# Minibinder variants against 4a-hydroxytetrahydrobiopterin dehydratase

The starting design was a 68-residue minibinder: DSEEEEDNPRPEFTLDLAEGPSVGDDTDLGPYKAMLIVFEKNADKLSKRQRRTSLRAMKKVYKEFLNQ

Its target was 4a-hydroxytetrahydrobiopterin dehydratase from Pichiaceae: MSKIKYIKLSLTEISNSLKKLPVDYTQSQPWRLSVKSDIQPSVDKLTRQFTFKTFEDTWAFLTKVSMRSHLSGHHPKITTVYNSVEIELTTHDVEGLTELDFQLAKRFTNYANQIGEKPKM

Predicted starting complex, target first:
Amino acid sequence: MSKIKYIKLSLTEISNSLKKLPVDYTQSQPWRLSVKSDIQPSVDKLTRQFTFKTFEDTWAFLTKVSMRSHLSGHHPKITTVYNSVEIELTTHDVEGLTELDFQLAKRFTNYANQIGEKPKM
Amino acid sequence: DSEEEEDNPRPEFTLDLAEGPSVGDDTDLGPYKAMLIVFEKNADKLSKRQRRTSLRAMKKVYKEFLNQ
Repeated sequence: MSKIKYIKLSLTEISNSLKKLPVDYTQSQPWRLSVKSDIQPSVDKLTRQFTFKTFEDTWAFLTKVSMRSHLSGHHPKITTVYNSVEIELTTHDVEGLTELDFQLAKRFTNYANQIGEKPKM
Repeated sequence: DSEEEEDNPRPEFTLDLAEGPSVGDDTDLGPYKAMLIVFEKNADKLSKRQRRTSLRAMKKVYKEFLNQ
């Protein structure tokens, strides 16, 4: 079975894709970009922290993320501290970001909205 | 009831979904099994209540996923 090949996004495409992600009215923890170096191609990362009201909500979120990541064949880096989850998306094969990273970011954002994040004060 | 909040530890761990047997599992159960493995690996950091409620939440999410 041939795999769909995703192409590394340009900075303009990244900017446009970031704007299309669901708006979080708290806006306290939006998706952010990481750029490593101008000297050679760097791994561009798309990162967000999610904070939930309870540990149970946190695990519900992680389960949704795990199942979607498996279906997509694309695995984020996930760090969890009690009710806080940090998700880092990148496409290693192209040393950057692809449309798949943004498709997953959109889905994860929607999962967090369905569960209900802890609002920033 | 929020009894046992004072006994609710705050575990810290990194989740790596590329690790574990789910990589070789072709079924829709693969990602659920991966979450169970990570959960069991860290279960001793959780209270009995946290373990029970978290497993219930995971099972509920999986059932909802199958019904989509």

A short binder strand paired with a target strand, with binder Phe13 and Leu15 making backbone hydrogen bonds to target Thr80 and Ile78. Two binder helices covered the target's helical face from Phe55 to Leu71, and an N-terminal loop reached target Tyr82. All structures and binding effects described here were predicted by computation, not measured.

## 1. R10I and V61P

With R10I and V61P, the candidate ranked worse than the start. Binder Arg10 had rested on target Tyr82, and binder Val61 on target Ala60, Thr63 and Lys64. The variant could not be placed reliably. Proline probably disrupted the binder's last helix, although neither edit was tested alone.

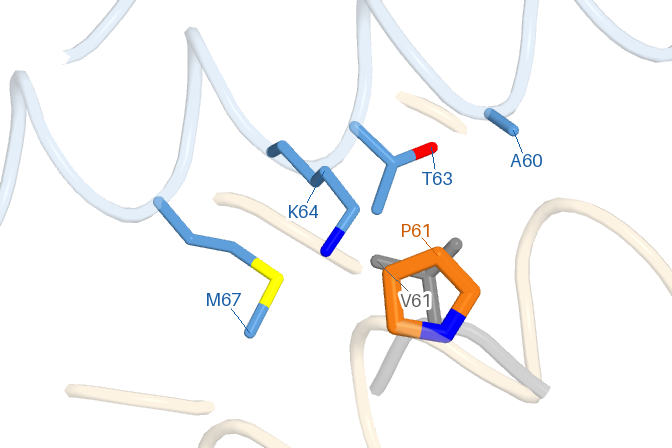
V61P is shown with the old side chain gray, the new one orange, and target Ala60, Thr63, Lys64 and Met67 blue. Only one of the repeated predictions is pictured each time, with dashes for its possible hydrogen bonds; the text goes by what most predictions agree on, which may be fewer bonds.

## 2. P31H

P31H left predicted binding essentially unchanged. Binder Pro31 had touched target Met67 and His70 and made a backbone hydrogen bond to target Ser66. Histidine kept only the His70 contact and added target Leu71, apparently an even trade.

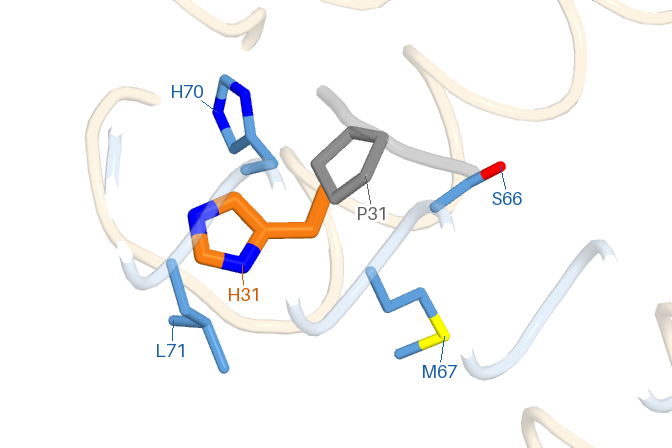
P31H is shown beside target Ser66, Met67, His70 and Leu71.

## 3. L15K and F65Y

Combining L15K with F65Y gave a poorer predicted binder than the start, with no dependable pose. Binder Leu15 had lain against target Ile78, and binder Phe65 against target Met67 and Leu71. Both edits put polar groups at hydrophobic contacts, a possible cost that cannot be assigned to either alone.

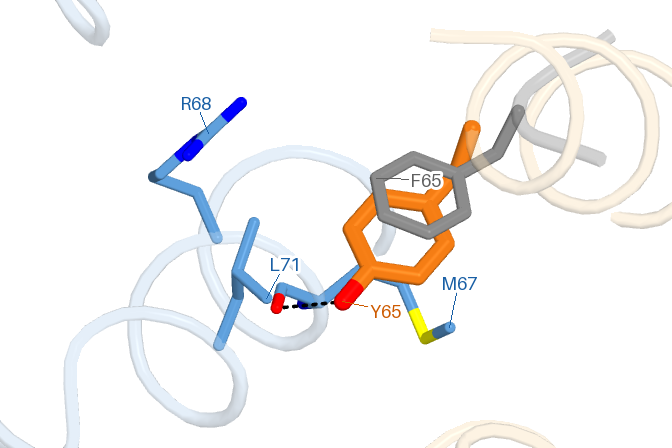
F65Y appears with target Met67, Arg68 and Leu71.

## 4. F65I

The F65I candidate ranked level with the start. Isoleucine still touched target Met67 but no longer reached Leu71, while binder Tyr32 also came to rest on that methionine. An aromatic ring seemed unnecessary at binder position 65.

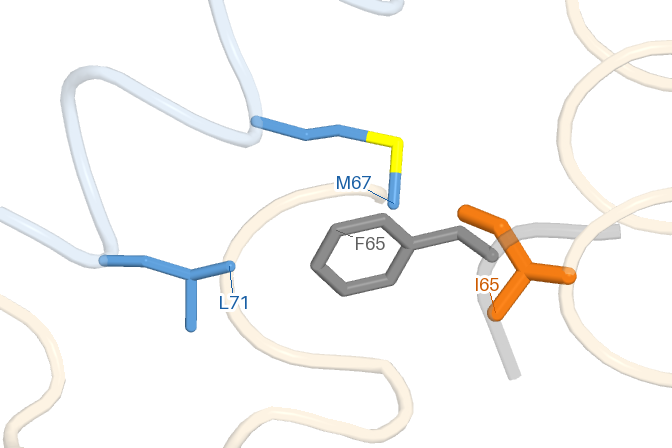
F65I is drawn with target Met67 and Leu71.

## 5. P11V and F65M

The predicted effect of P11V with F65M was neutral. Binder Val11 met target Phe55, giving up proline's packing and backbone hydrogen bond with target Tyr82. Binder Met65 lay along target Lys64 and Met67, suggesting that a flexible hydrophobic chain could replace the ring.

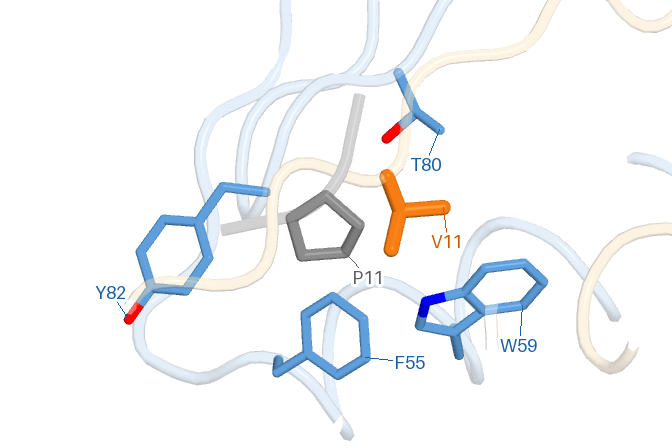
P11V is shown with target Phe55, Trp59, Thr80 and Tyr82.

## 6. L15K and A57K

Predicted binding held steady with L15K and A57K. Binder Lys15 lost the backbone bond to target Ile78 and only grazed it. Binder Lys57 exchanged alanine's contact with target Ala60 for contact with target Glu56 and a salt bridge to target Asp57. That charge pairing may have offset a weakened strand, or Lys15 may simply have cost little.

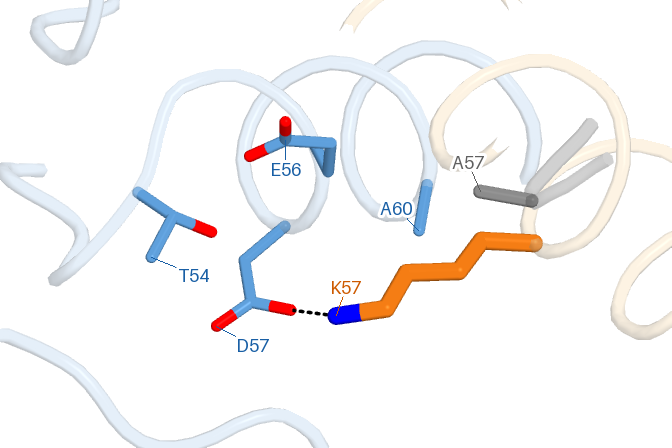
A57K appears beside target Thr54, Glu56, Asp57 and Ala60.

## 7. L17R and P31T

L17R and P31T together reduced predicted binding, and the start remained the running best. Binder Leu17 had sat against target Ser66 and Ile78, and binder Pro31 against target Met67 and His70. No trustworthy pose emerged. Burying a charged arginine could have been costly, but threonine may also have contributed.

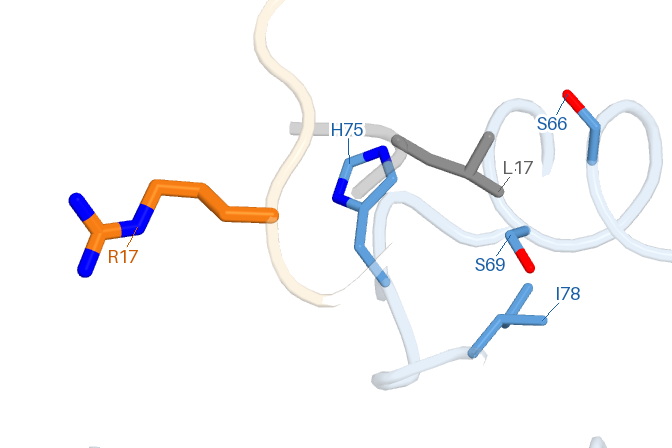
L17R is laid onto the earlier design's pose, with target Ser66, Ser69, His75 and Ile78.

## 8. L15F and P31H

Pairing L15F with P31H made no real difference to the ranking. Binder Phe15 preserved leucine's backbone bond and packing with target Ile78, so the site seemed to have room for a larger hydrophobic group. Of proline's former partners, binder His31 retained only target His70.

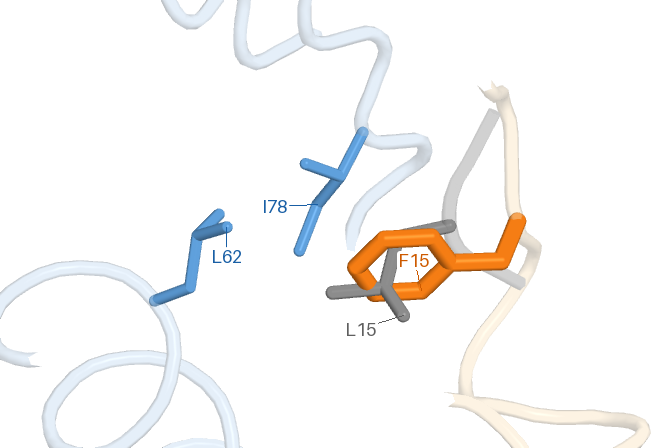
L15F is drawn beside target Leu62 and Ile78.

## 9. S2E and F13I

The candidate carrying S2E and F13I ranked about the same as the start. Binder position 2 had no lasting target contact in either form. Binder Ile13, a branched residue well suited to strands, kept phenylalanine's contacts with target Trp59 and Thr80, including the backbone bond.

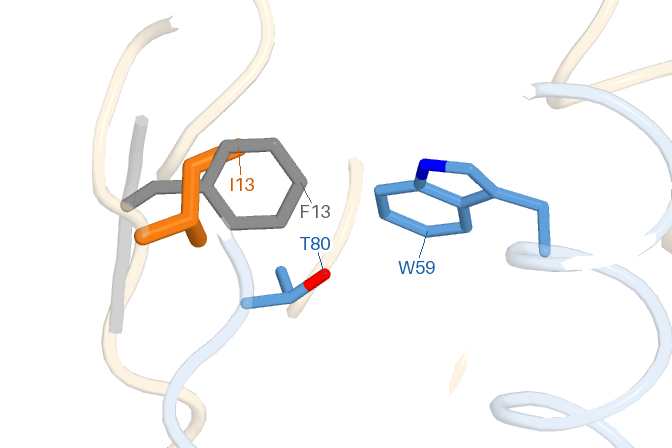
F13I is shown with target Trp59 and Thr80.

## 10. T14V

T14V had a neutral predicted effect. Threonine and valine both merely brushed target Ile78 and Thr79, which may be why the hydroxyl was dispensable. A new contact between binder Val38 and target Trp59 brought no evident benefit.

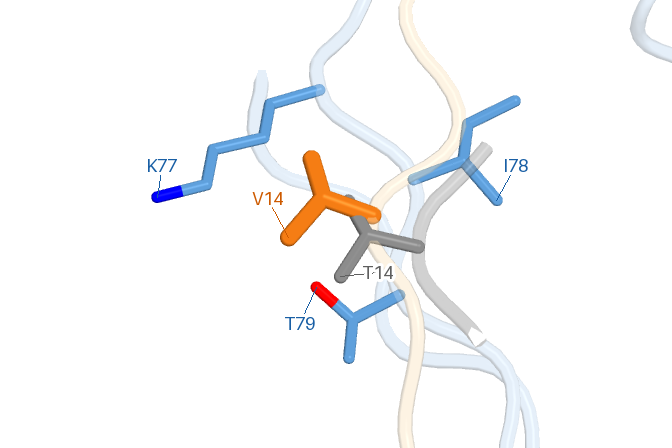
T14V appears with target Lys77, Ile78 and Thr79.

## 11. L15A and F39H

After L15A and F39H, predicted binding was about unchanged. Binder Ala15 lost leucine's packing against target Ile78 but kept the backbone bond. Binder His39 leaned on target Trp59 as phenylalanine had, so one flat ring apparently substituted for another.

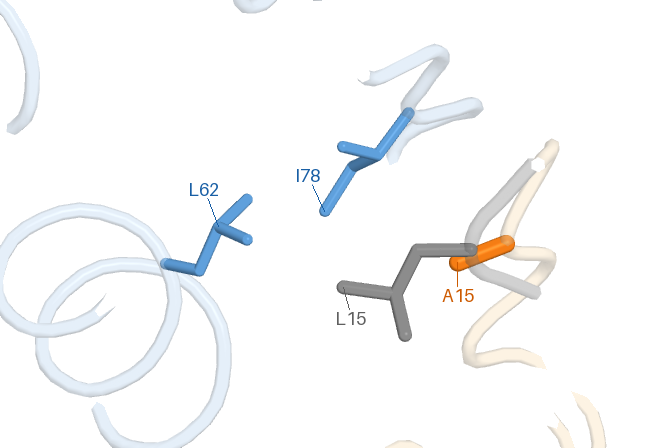
L15A is drawn with target Leu62 and Ile78.

## 12. T53N

T53N ranked alongside the start. Asparagine, another small polar residue, maintained threonine's contact with target Glu56. Binder Ser54 lost touch with target Trp59 at no apparent cost.

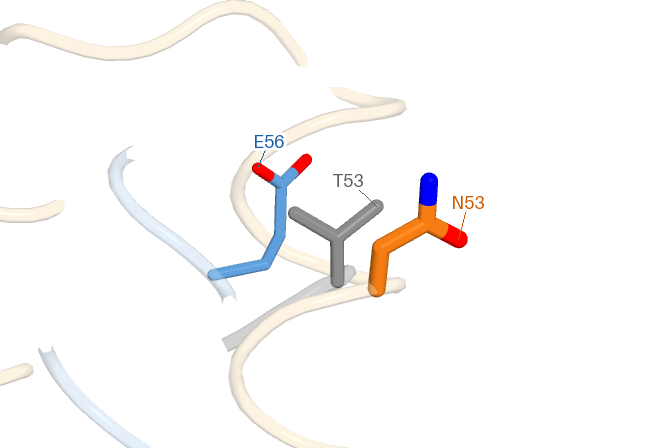
T53N is shown beside target Glu56.

## 13. F13I and P31A

F13I with P31A produced a far better predicted binder, which became the running best. Binder Ile13 kept the packing and backbone bond with target Thr80 but lost Trp59. Binder Ala31 gave up proline's bond to target Ser66 and nestled against target Met67, His70 and now Leu71.

Nearby, binder Asp25 gained a backbone hydrogen bond to target His70, and binder Tyr32 met target Met67. Small, helix-favoring alanine may have let this region settle closer. F13I had been neutral alongside S2E, which points toward P31A, although the gain could have required both edits.

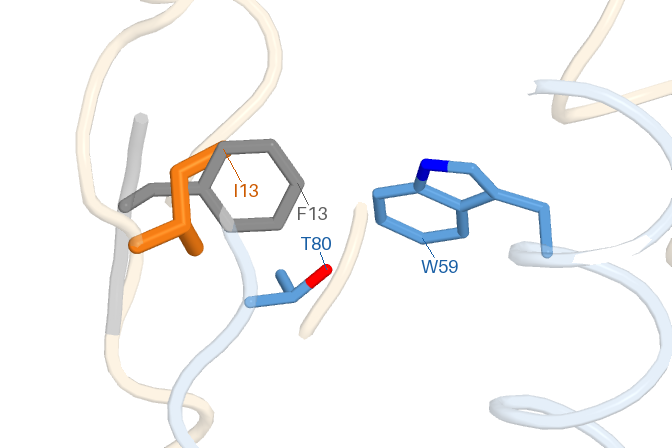
F13I appears next to target Trp59 and Thr80.

## 14. E64I

Added to the new running best, E64I left predicted binding much the same and was not kept. Binder Glu64 had formed a salt bridge with target Lys64, whereas isoleucine made no persistent contact. The bridge probably contributed little, as is common for charge pairs exposed to water.

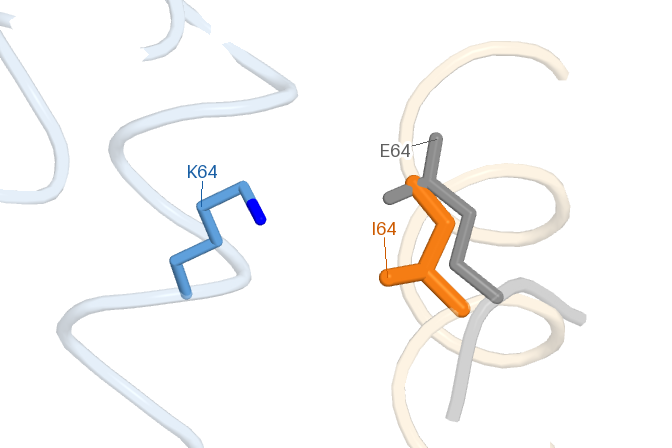
E64I is drawn with target Lys64.

## 15. R10E

R10E ranked on a par with the running best and was set aside. Glutamate lay against target Tyr82 just as arginine had, suggesting that this contact did not depend on the sign of the charge.

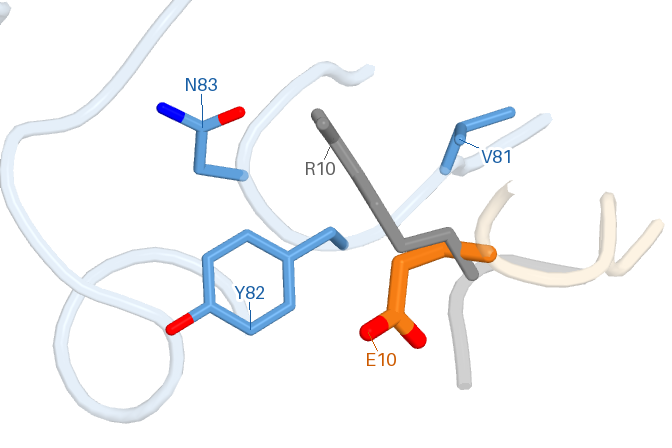
R10E is shown with target Val81, Tyr82 and Asn83.

## 16. P21A

P21A improved predicted binding and was carried forward. Binder Pro21 had made no stable target contact, and alanine only skimmed target His70 and His75. Elsewhere, binder Asn8 gained a hydrogen bond to target Tyr82, while binder Met58 left target Trp59. These contacts do not clearly explain the gain; removing proline may have relaxed the binder's short helix.

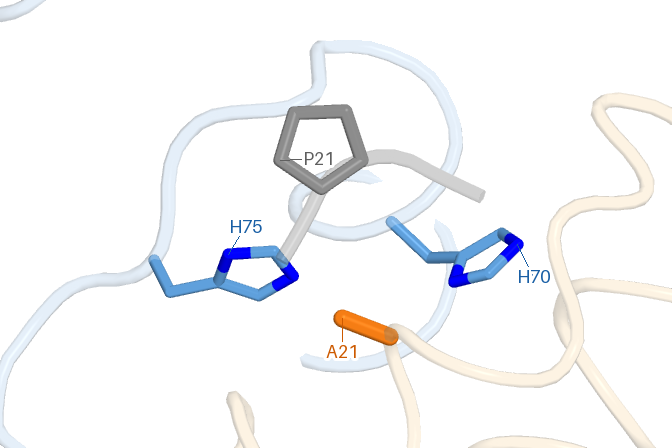
P21A is shown with target His70 and His75, the old binder laid onto the new pose.

## 17. D28V and M35F

The predicted effect of D28V with M35F was positive, and both joined the running best. Binder Val28, like aspartate, was barely within reach of target Met67 and Leu71. Binder Phe35 kept methionine's contacts with target Trp59, Leu62, Thr63 and Ser66, and binder Phe65 gained contact with target Leu71. A rigid ring may have filled its site better, or removing a charge near hydrophobic residues may have helped; the two were not separated.

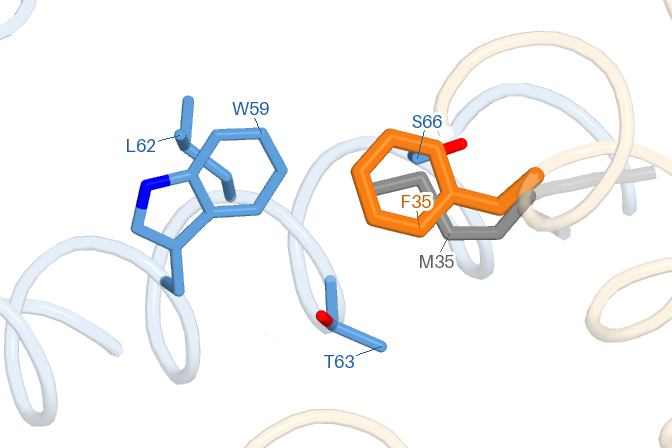
M35F appears among target Trp59, Leu62, Thr63 and Ser66.

## 18. P9N and L17V

With P9N and L17V, the ranking hardly moved, and neither was kept. Binder position 9 stayed at the fringe of target Tyr82. The shorter binder Val17 retained target Ser66, His75 and Ile78 but lost Pro76, while binder Ala18 reached target His75, perhaps compensating.

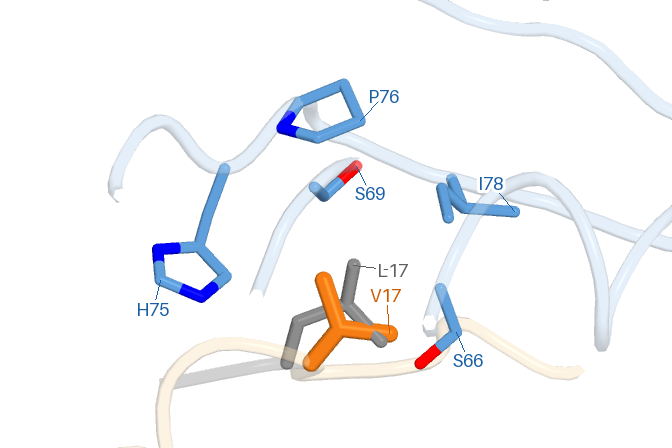
L17V is drawn with target Ser66, Ser69, His75, Pro76 and Ile78.

## The overall best design

Candidate 17 was the overall best, carrying F13I, P21A, D28V, P31A and M35F. It ranked far better than the start, and its interface was predicted with confidence.

Its sequence was: DSEEEEDNPRPEITLDLAEGASVGDDTVLGAYKAFLIVFEKNADKLSKRQRRTSLRAMKKVYKEFLNQ

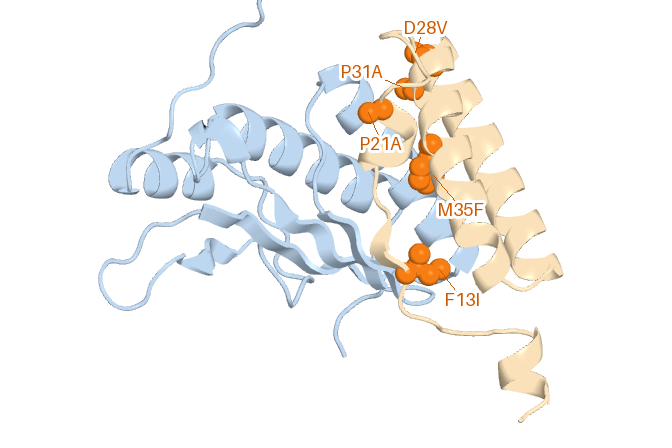
The whole final complex shows the target in pale blue and the binder in pale orange, with side chains that differ from the start as orange spheres.

## What this target wants from a binder

The predictions favor a binder strand paired with target Ile78 and Thr80, alongside hydrophobic cover for the target helix from Trp59 to Leu71. In the best design, binder Ile13 and Leu15 supplied the pairing, although position 15 tolerated varied side chains. Binder Leu17 sat by target His75 and Ile78, where valine also served.

On the binder's helices, the favored combination had alanine at 21 and 31 near target His70, valine at 28, and phenylalanine at 35 against target Trp59 and Leu62. A ring at binder position 39, valine at 61 and a hydrophobic residue at 65 completed that surface. Changing the charge at binder positions 10 and 64 made little predicted difference.

The predictions caution against proline in the contacting helices and, more tentatively, against charged or polar groups at hydrophobic contacts such as binder positions 17 and 65. Every poorer candidate carried two edits, so the individual causes remain inferences.